# Shaping an antibody against a helix of a DUF4251 protein

A glycine lies on the face of a helix in the target, a DUF4251 domain-containing protein from Bacteroidota, shown here as what may be a single domain. Having no side chain, it leaves an opening among a valine, a lysine and a pair of aspartates. The binder is an antibody Fv modelled against this helix and the nearby strands and loops.

Target sequence: MKKLFFLCLLTASIFNCRAQIVHSAEHIILPLPKGAQKLTAQQVNTLTSLTNSQAISKFKLAPPYNFRFDNIVINIYNIGRNEASNNLTRKKASRDEGFSFLKRRGNNSYHSVIKDIYNKRALIVNYTYGGHVYCFVDIQNSDKTFTLPLKLSYPEADSVKAAGLLDDILNNAQFTQ

Starting antibody: VH: QVQLQQSRAELARPGASVKMSCKASGYNFTSGVIQWVKQRPGQALEWIGYIYILLDITKNNQKFKDKATLTADKSSSTAYMQLSSLTSDDSAVYYCARRYYYDEYWGQGTTLTVSS VL: DIVLTQSPAILSVTPGDSVSLSCRASQSVGNALHWYQQRSHESPRLLITYATKKESGIPSRFSGNGSGTDFTLNINSVETEDFGMYFCQQLSQFPLTFGGGTKLEIK

The two are predicted to dock like this:
């Protein structure tokens, strides 16, 4: 177990050598940018409360891997392996319906898209609430057998920086096996 | 090296439309945003908006909502701004700029002259 | 919209002088403020991001400070290449407004 963790770090020359690995060695390597910091559970709870997270996000299980890059919070969840996790079209439809209340309340910021990025696919959902942007990303391998859910949340002021971060995450994520 | 080459100067009549280009090279065009800025002679910079190329998401200054339309063509690595219903107030230099994290690269500007 | 007020509008100095340029925001922008230089007939050049972070290749004589509503760009020992316009821009909320500018000119 620790030997596999050390081997994953050898490929992360862009990251600090200290444990910026956030995936299981079996399925995905997700390099984070230099300067990303791991968060404690208390820090995650505090940031979630301050960002006035949507009720939907508050009812989900706490994400197992949590990082910060400047003012950008990165929440990474366990990889999904079943048909429900891997059906991005159905997930998109479900999220479009689940966030439809935003438009009814005069909030027209909701956006969702499925994009191909090299040999990967991603469902990307964005909306703005309470001065913060919430970006939900499901990154999927070409075989559509594994899907990694993650979330970025950040003040609108960090939108340009967050675009670069998302681009790097999408381009550098690598599925193993 | 990053370069943004903007289209040549435009002369237009009031009421017409013009579409300016901003051709990018030296980087992955889908990485980051392209912003557009207006500057009238001797005056301050005015933010028009930006386009996040990867997702085709725009953020527009409400002042330019019915004036400026931002688009991009990924296959040619070119961002566009169309200005409609031109008036003399639209006479200005228009800049595009790429933003990526802390990096920023500017085009040389396109001069628009609107005269009757 | 957040209004950025730059002062003075014009600053006349002799090379070697040290100067401070002010940018005041109509409401707090935290540290989300950038500084630009624009020489005559040139595109704007980014000097400082997030109030204090100097961009690569910017001379050590440039520095920024401030947070919230009051920001300063400092130029220690002005050189002849420094003359031109200086703008601030806030990134706290859309639209991402610019200040009116300060013209730094030779006395």
């Amino acid at each position: 177990m620790k030997k596999l963790f050390f081997l994953c770090l050898l490929t992360a020359s862009i990251f600090n050598c200290r444990a910026q690995i956030v995936h299981s060695a079996e399925h995905i390597i997700l390099p984070l940018p230099k300067g990303a910091q791991k968060l404690t559970a208390q820090q995650v709870n505090t940031l979630t409360s301050l960002t006035n997270s949507q009720a939907i996000s508050k009812f989900k299980l706490a994400p197992p891997y949590n990082f910060r890059f400047d003012n950008i919070v990165i929440n990474i969840y366990n990889i999904g392996r079943n048909e429900a996790s891997n059906n991005l079209t159905r997930k998109k439809a479900s999220r479009d319906e689940g966030f439809s209340f935003l438009k009814r309340r005069g909030n027209n910021s909701y956006h969702s898209v499925i994009k191909d990025i090299y040999n990967k696919r991603a469902l990307i959902v964005n909306y703005t609430y309470g001065g913060h942007v919430y970006c939900f990303v499901d990154i999927q391998n070409s075989d559509k057998t594994f899907t990694l859910p993650l979330k970025l949340s950040y003040p609108e002021a960090d939108s340009v920086k967050a675009a670069g971060l998302l681009d790097d995450i999408l381009n550098n994520a690598q599925f193993t096996q | 090296q990053v370069q943004l080459q903007q289209s040549r100067a435009e002369l237009a009549r009031p009421g017409a439309s013009v579409k300016m280009s901003c051709k990018a090279s030296g980087y992955n065009f889908t990485s980051g945003v392209i912003q557009w800025v207006k500057q009238r002679p001797g005056q301050a910079l005015e933010w028009i908006g930006y386009i996040y190329i990867l997702l085709d998401i725009t953020k527009n200054n409400q002042k330019f909502k019915d004036k400026a339309t931002l688009t991009a063509d990924k296959s040619s690595s070119t961002a566009y701004m169309q200005l409609s219903s031109l008036t003399s107030d639209d006479s200005a230099v228009y800049y595009c700029a790429r933003r990526y994290y802390y990096d920023e690269y500017w085009g040389q500007g396109t001069t628009l002259t609107v005269s009757s | 919209d957040i209004v950025l007020t730059q002062s003075p509008a014009i600053l006349s100095v002799t090379p070697g002088d040290s100067v401070s340029l002010s940018c005041r925001a109509s409401q707090s922008v935290g540290n989300a403020l950038h500084w630009y230089q624009q020489r005559s007939h040139e595109s704007p050049r980014l000097l400082i991001t997030y109030a204090t972070k100097k961009e690569s290749g910017i001379p050590s004589r440039f520095s920024g400070n401030g947070s919230g509503t009051d920001f300063t760009l400092n130029i220690n020992s002005v050189e002849t290449e420094d003359f031109g316009m200086y703008f601030c821009q806030q990134l706290s909320q859309f639209p991402l407004t610019f200040g009116g500018g300060t013209k730094l000119e030779i006395k």

Numbering runs sequentially along each chain and follows no antibody scheme. Every structure and binding outcome here is a computed prediction, with no experiment behind it. Each mutant is built on the working design, the best so far, and compared with it.

## The light-chain edge and the heavy-chain tyrosines

The binder with light-chain Ala32Val is predicted to underperform the working design. Either side chain in this CDR-L1 position only grazes target Ala157, so the added bulk finds little to hold. Heavy-chain Arg99 picks up packing on target Val160, and the contacts do not explain the decline.

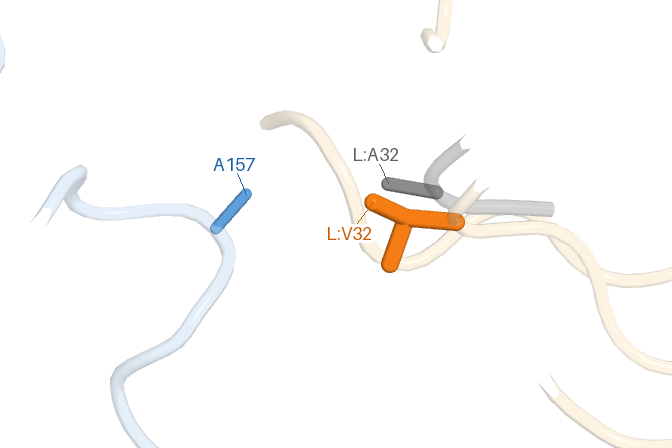
Light-chain Ala32Val beside target Ala157, with the old side chain gray, the new one orange and target residues blue. Dashes in these pictures mark polar contacts in a single prediction; the text goes by what most predictions agree on, which may be fewer bonds.

According to the structural model, heavy-chain Tyr101His sharply decreases binding. This CDR-H3 tyrosine packs against target Phe69, Lys161, Gly164, Leu165 and Asp168, and hydrogen-bonds to Asp168 and the backbone of Gly164 and Leu165. With histidine, no reliable complex emerges. The smaller, more polar ring probably cannot span the same surface.

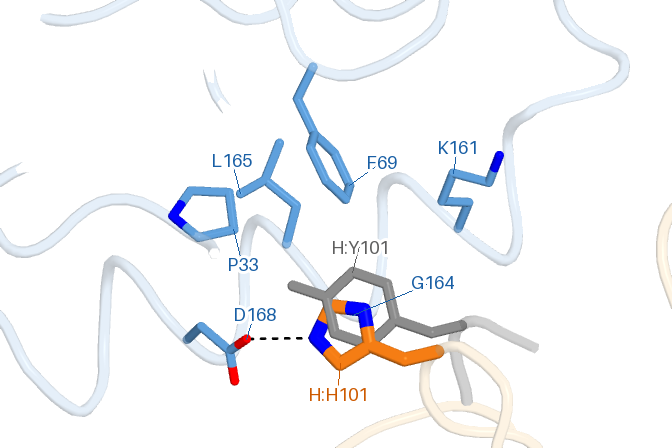
Heavy-chain Tyr101His among target Phe69, Lys161, Gly164, Leu165 and Asp168.

The heavy-chain Tyr52Lys/Tyr101Asp mutant is dropped, with far weaker predicted binding. In CDR-H2, Tyr52 had packed on target Ala163 and Asp167, hydrogen-bonding to the backbone of the first and to the second. The mutant cannot be placed with confidence. Aspartate at 101 would bring negative charge near target Asp168, but the two replacements cannot be judged separately.

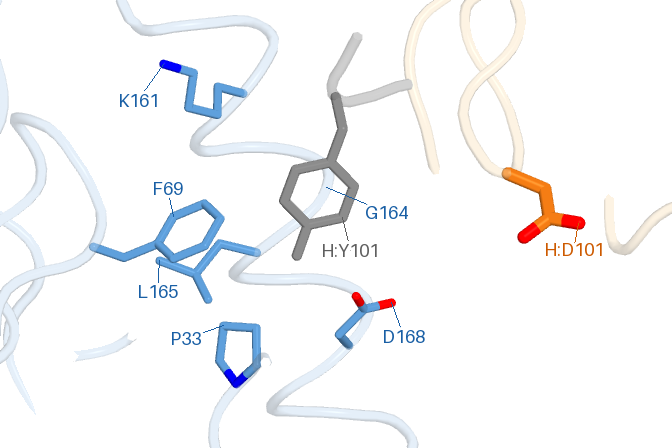
Heavy-chain Tyr101Asp laid onto the earlier design's pose, near target Phe69, Gly164, Leu165 and Asp168.

Light-chain Ser92Thr/Phe94Leu makes the binder no better or worse in the prediction. In CDR-L3, Ser92 brushes target Glu156 and Ala157, while threonine brushes only Ala157. Leucine turns Phe94's packing on target Glu156 into a glancing touch, which suggests that this packing contributes little.

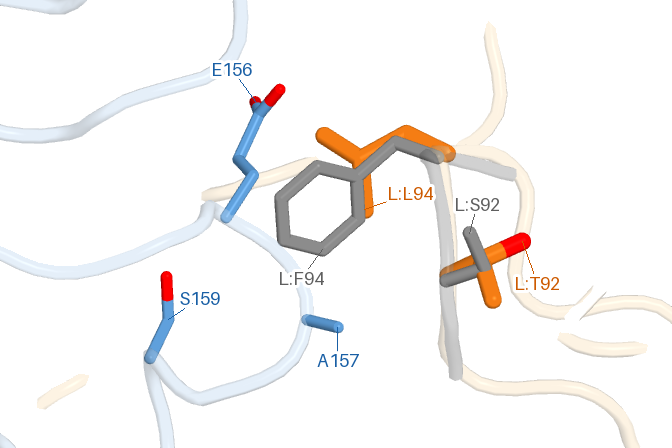
Light-chain Ser92Thr/Phe94Leu near target Glu156, Ala157 and Ser159.

The binder with light-chain Ser92Ala is expected to roughly match the working design. Alanine still skims target Ala157, and heavy-chain Tyr101 loses its packing on target Lys161 at no clear cost. The serine hydroxyl seems dispensable in this setting.

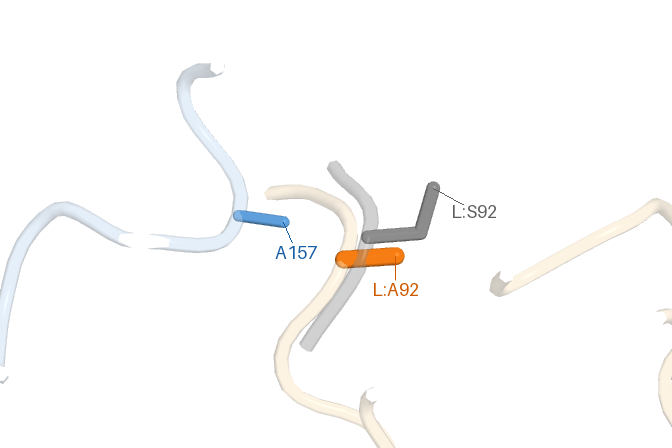
Light-chain Ser92Ala next to target Ala157.

In the model, heavy-chain Tyr100Ser greatly weakens binding. This CDR-H3 ring covers target Gly164 and hydrogen-bonds to target Asp168, whereas the serine mutant finds no dependable pose. Serine keeps a hydroxyl but probably lacks both the reach and the flat surface that suits an exposed glycine.

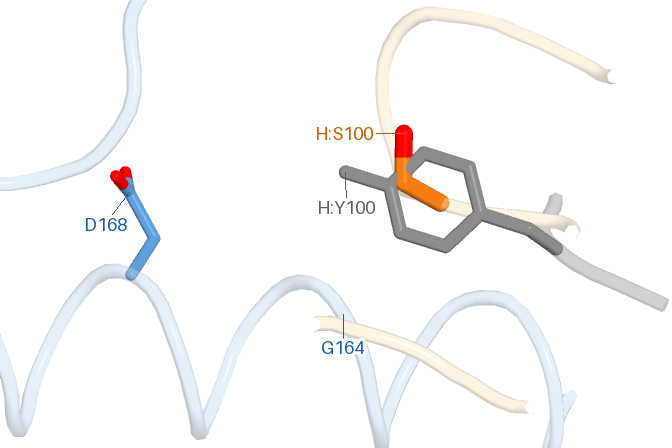
Heavy-chain Tyr100Ser with target Gly164 and Asp168.

The light-chain Phe94Met mutant brings no predicted gain or loss. Methionine gives up the packing on target Glu156 and settles on nothing else, again suggesting that the phenylalanine is peripheral.

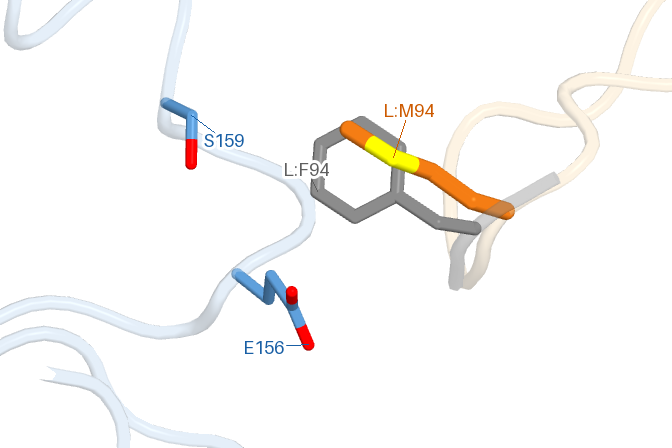
Light-chain Phe94Met near target Glu156 and Ser159.

Heavy-chain Tyr101Gly makes the modelled binder hold the target far less well. The side chain that lay between target Phe69 and the helix is gone, and no convincing complex forms. Glycine may also loosen the loop.

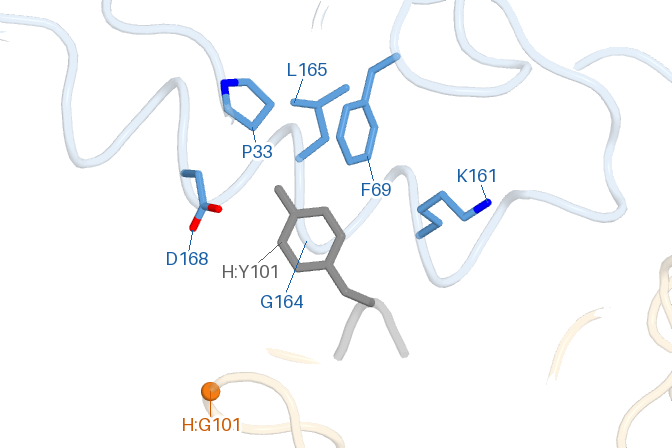
Heavy-chain Tyr101Gly laid onto the earlier design's pose, facing target Phe69, Lys161, Gly164, Leu165 and Asp168.

## CDR-H2 and CDR-H3 along the helix

The binder with heavy-chain Tyr52Asn is predicted to outbind the working design, and takes its place. Asparagine gives up the ring's packing and the bond to target Ala163, but still hydrogen-bonds to target Asp167. Heavy-chain Thr30 now bonds to target Asn171, heavy-chain Leu54 packs on target Ile117, and heavy-chain Tyr100 packs on target Asp168. Heavy-chain Tyr101 loses its bonds to the helix backbone. A compact polar residue may let the neighboring loops settle more favorably.

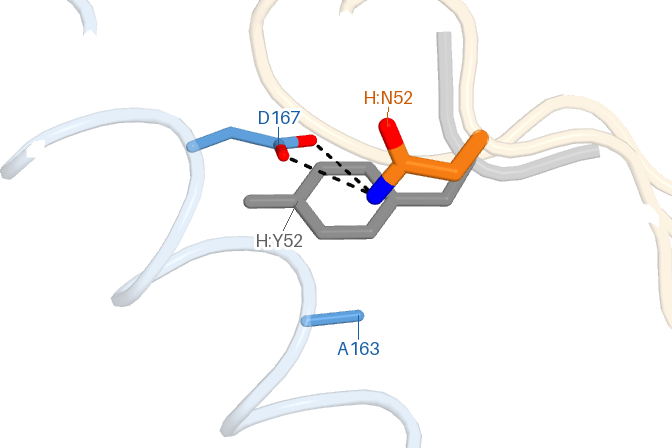
Heavy-chain Tyr52Asn by target Ala163 and Asp167, with the old binder laid onto the new pose.

According to the model, heavy-chain Arg99Leu/Tyr101Ile strongly decreases binding. Leucine packs on target Val160, as arginine did. Isoleucine keeps contact with target Phe69, Gly164 and Leu165, but misses Lys161 and cannot hydrogen-bond to Asp168. Heavy-chain Gly32 and Asn52 lose their bonds to target Asp167. New contacts, including a salt bridge from heavy-chain Asp56 to target Lys115, do not compensate. This mutant alone cannot show which replacement is responsible.

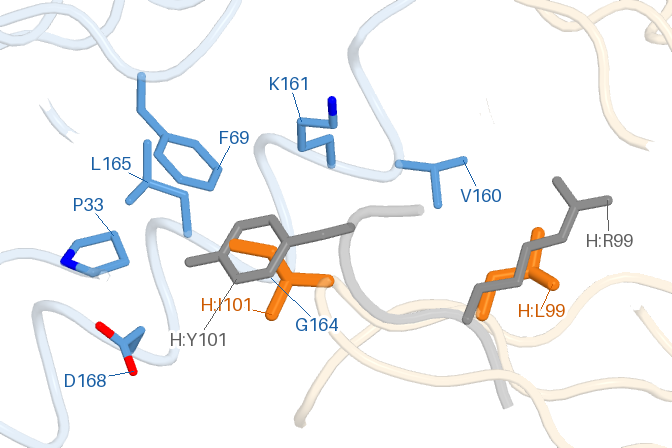
Heavy-chain Arg99Leu/Tyr101Ile against target Phe69, Val160, Lys161, Gly164, Leu165 and Asp168.

The heavy-chain Glu104Asp mutant is set aside, as its computed binding is far poorer. Glu104 has no lasting contact with the target, yet shortening it leaves the pose uncertain. The contacts offer no explanation, though the glutamate might support the shape of CDR-H3.

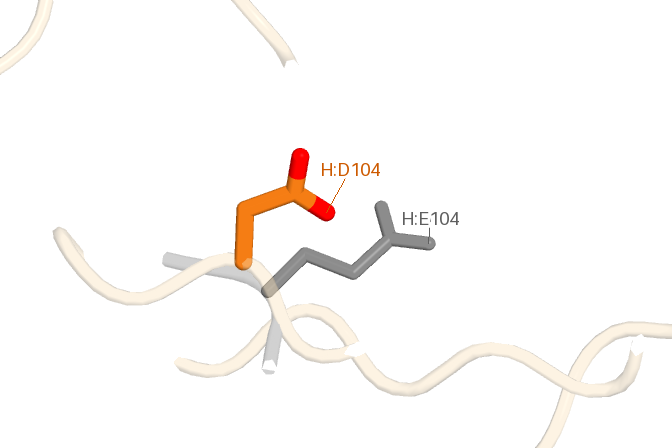
Heavy-chain Glu104Asp, with no target residue close enough to be drawn.

## The loops on either side of CDR-H3

Heavy-chain Gly32Arg makes predicted binding much worse. This CDR-H1 glycine hydrogen-bonds to target Asp167 through its backbone, and the mutant has no trustworthy pose. Arginine might seem a natural partner for aspartate, but its bulk may crowd a close approach or distort the loop.

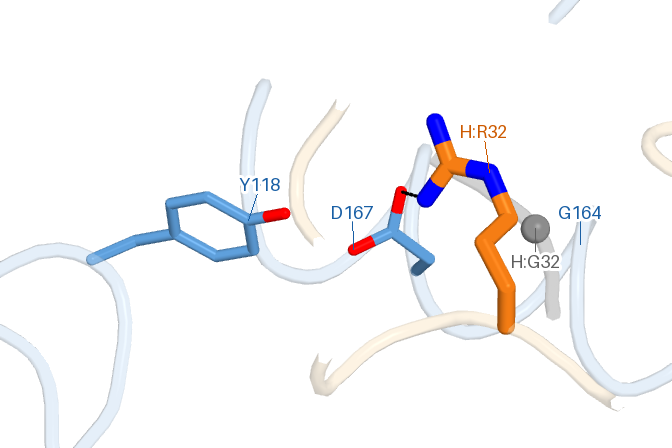
Heavy-chain Gly32Arg near target Tyr118, Gly164 and Asp167.

The binder with light-chain Ser92Thr is predicted to fall far short of the working design. The serine's faint contacts with target Glu156 and Ala157 do not explain why the pose becomes unreliable. The same replacement was tolerated alongside light-chain Phe94Leu, before heavy-chain Tyr52Asn came in, so its effect may depend on context.

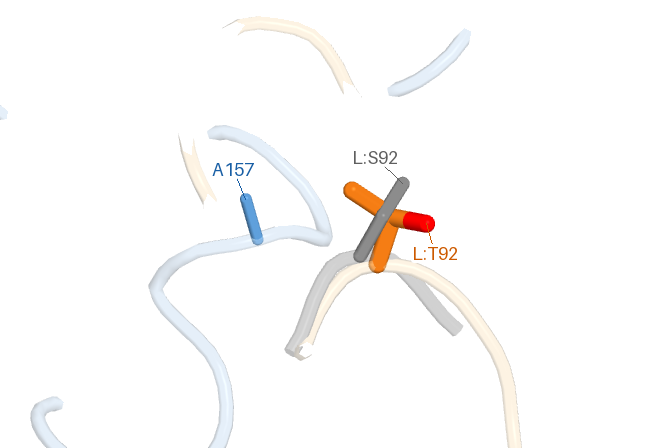
Light-chain Ser92Thr laid onto the earlier design's pose, beside target Ala157.

In the structural model, heavy-chain Asn52Ile decreases binding severely. Isoleucine cannot reproduce the side-chain hydrogen bond to target Asp167, and no well-defined complex appears. A branched, nonpolar group may sit poorly beside that carboxylate, where both tyrosine and asparagine offered a polar one.

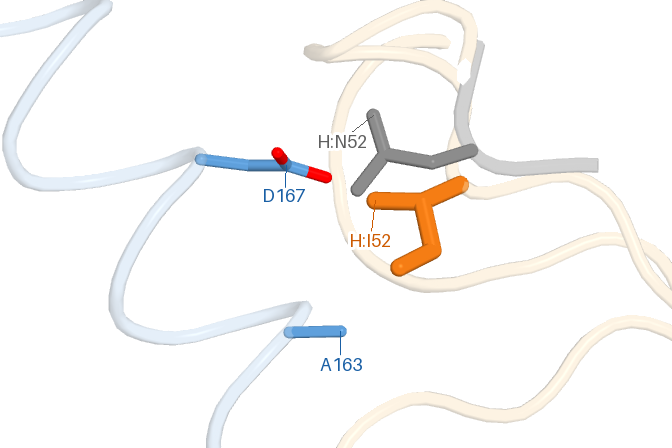
Heavy-chain Asn52Ile laid onto the earlier design's pose, near target Ala163 and Asp167.

## CDR-H3 and CDR-L3

The heavy-chain Arg99Leu mutant is kept as the working design, with far stronger predicted binding. Both side chains pack on target Val160, but leucine plausibly suits that nonpolar surface better, with no charge to bury. Heavy-chain Thr30 leaves target Asn171 to pack on target Ile117 and hydrogen-bond to Tyr118 and Asp167. Heavy-chain Gly32 and Asn52 lose their bonds to that aspartate, so those bonds appear replaceable. The result also points to Tyr101Ile as the harmful part of the earlier pair.

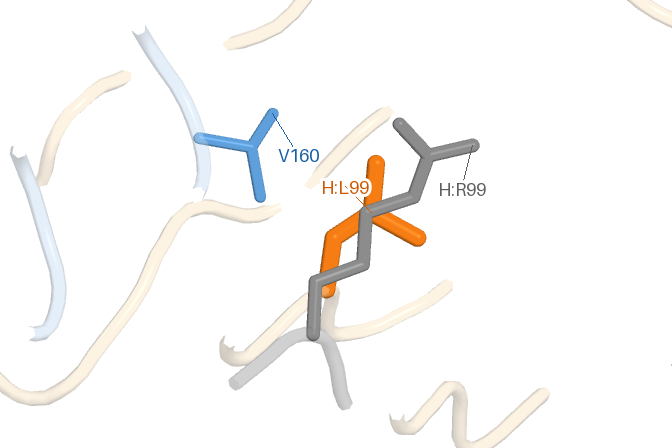
Heavy-chain Arg99Leu against target Val160.

Light-chain Phe94Asn/Leu96Trp makes the binder grip the target better in the prediction, and both replacements are carried forward. Phe94 by now only grazes target Glu156 and Ser159, and asparagine makes no stable contact. Tryptophan packs on target Val160, which Leu96 did not steadily reach. Heavy-chain Asn28 gains a bond to target Asp167, and heavy-chain Tyr101 bonds to the backbone of target Gly164. Better coverage of the valine is a plausible cause, but neither replacement is tested alone.

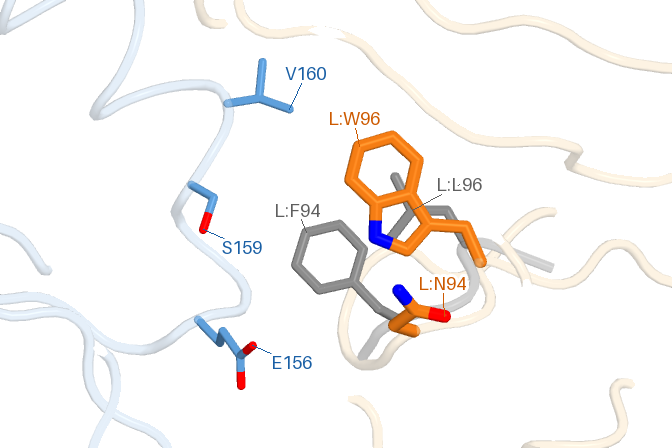
Light-chain Phe94Asn/Leu96Trp near target Glu156, Ser159 and Val160.

## CDR-H2 beside the target's strands

The binder with heavy-chain Leu55Phe is expected to underperform the working design by a wide margin. Phenylalanine packs on target Ile124 and Leu166, just as leucine does, while heavy-chain Asn28 loses its hydrogen bonds to target Tyr118 and Asp167. The larger ring may shift the heavy chain enough to break them.

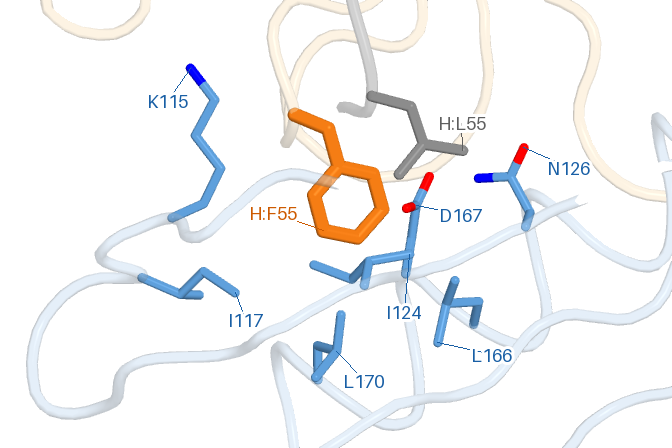
Heavy-chain Leu55Phe among target Ile117, Ile124, Leu166 and Leu170.

## What the target asks of a binder

The best design combines heavy-chain Tyr52Asn/Arg99Leu with light-chain Phe94Asn/Leu96Trp. It is predicted to bind far better than the starting antibody, with a confidently modelled interface.

Final antibody: VH: QVQLQQSRAELARPGASVKMSCKASGYNFTSGVIQWVKQRPGQALEWIGYINILLDITKNNQKFKDKATLTADKSSSTAYMQLSSLTSDDSAVYYCARLYYYDEYWGQGTTLTVSS VL: DIVLTQSPAILSVTPGDSVSLSCRASQSVGNALHWYQQRSHESPRLLITYATKKESGIPSRFSGNGSGTDFTLNINSVETEDFGMYFCQQLSQNPWTFGGGTKLEIK

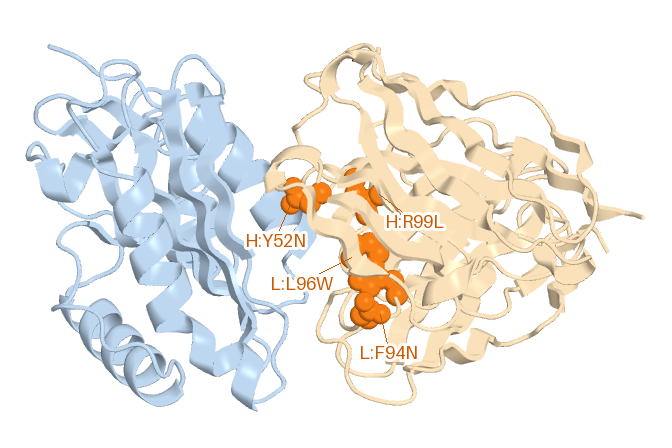
The whole final complex, with the target pale blue, the binder pale orange and side chains that differ from the start as orange spheres.

The predictions favor tyrosines at heavy-chain 100 and 101, whose rings cover target Gly164 and whose hydroxyls can reach target Asp168. Heavy-chain Tyr102 and light-chain Tyr50 flank target Lys161, though neither was varied. Target Val160 appears to want nonpolar cover, supplied by heavy-chain Leu99 and light-chain Trp96.

Around target Asp167 and Tyr118, the favored design offers small polar partners, heavy-chain Asn28 and Thr30, with asparagine preferred at heavy-chain 52. Heavy-chain Leu54 and Leu55 fit the nonpolar patch formed by target Ile124, Leu166 and Leu170.

The predictions argue against giving up either central tyrosine, adding bulk at heavy-chain 32 or 55 or light-chain 32, and placing isoleucine at heavy-chain 52. Light-chain 94 looks tolerant, but sparse contact does not guarantee freedom: heavy-chain 104 is best left as glutamate, and light-chain 92 as serine.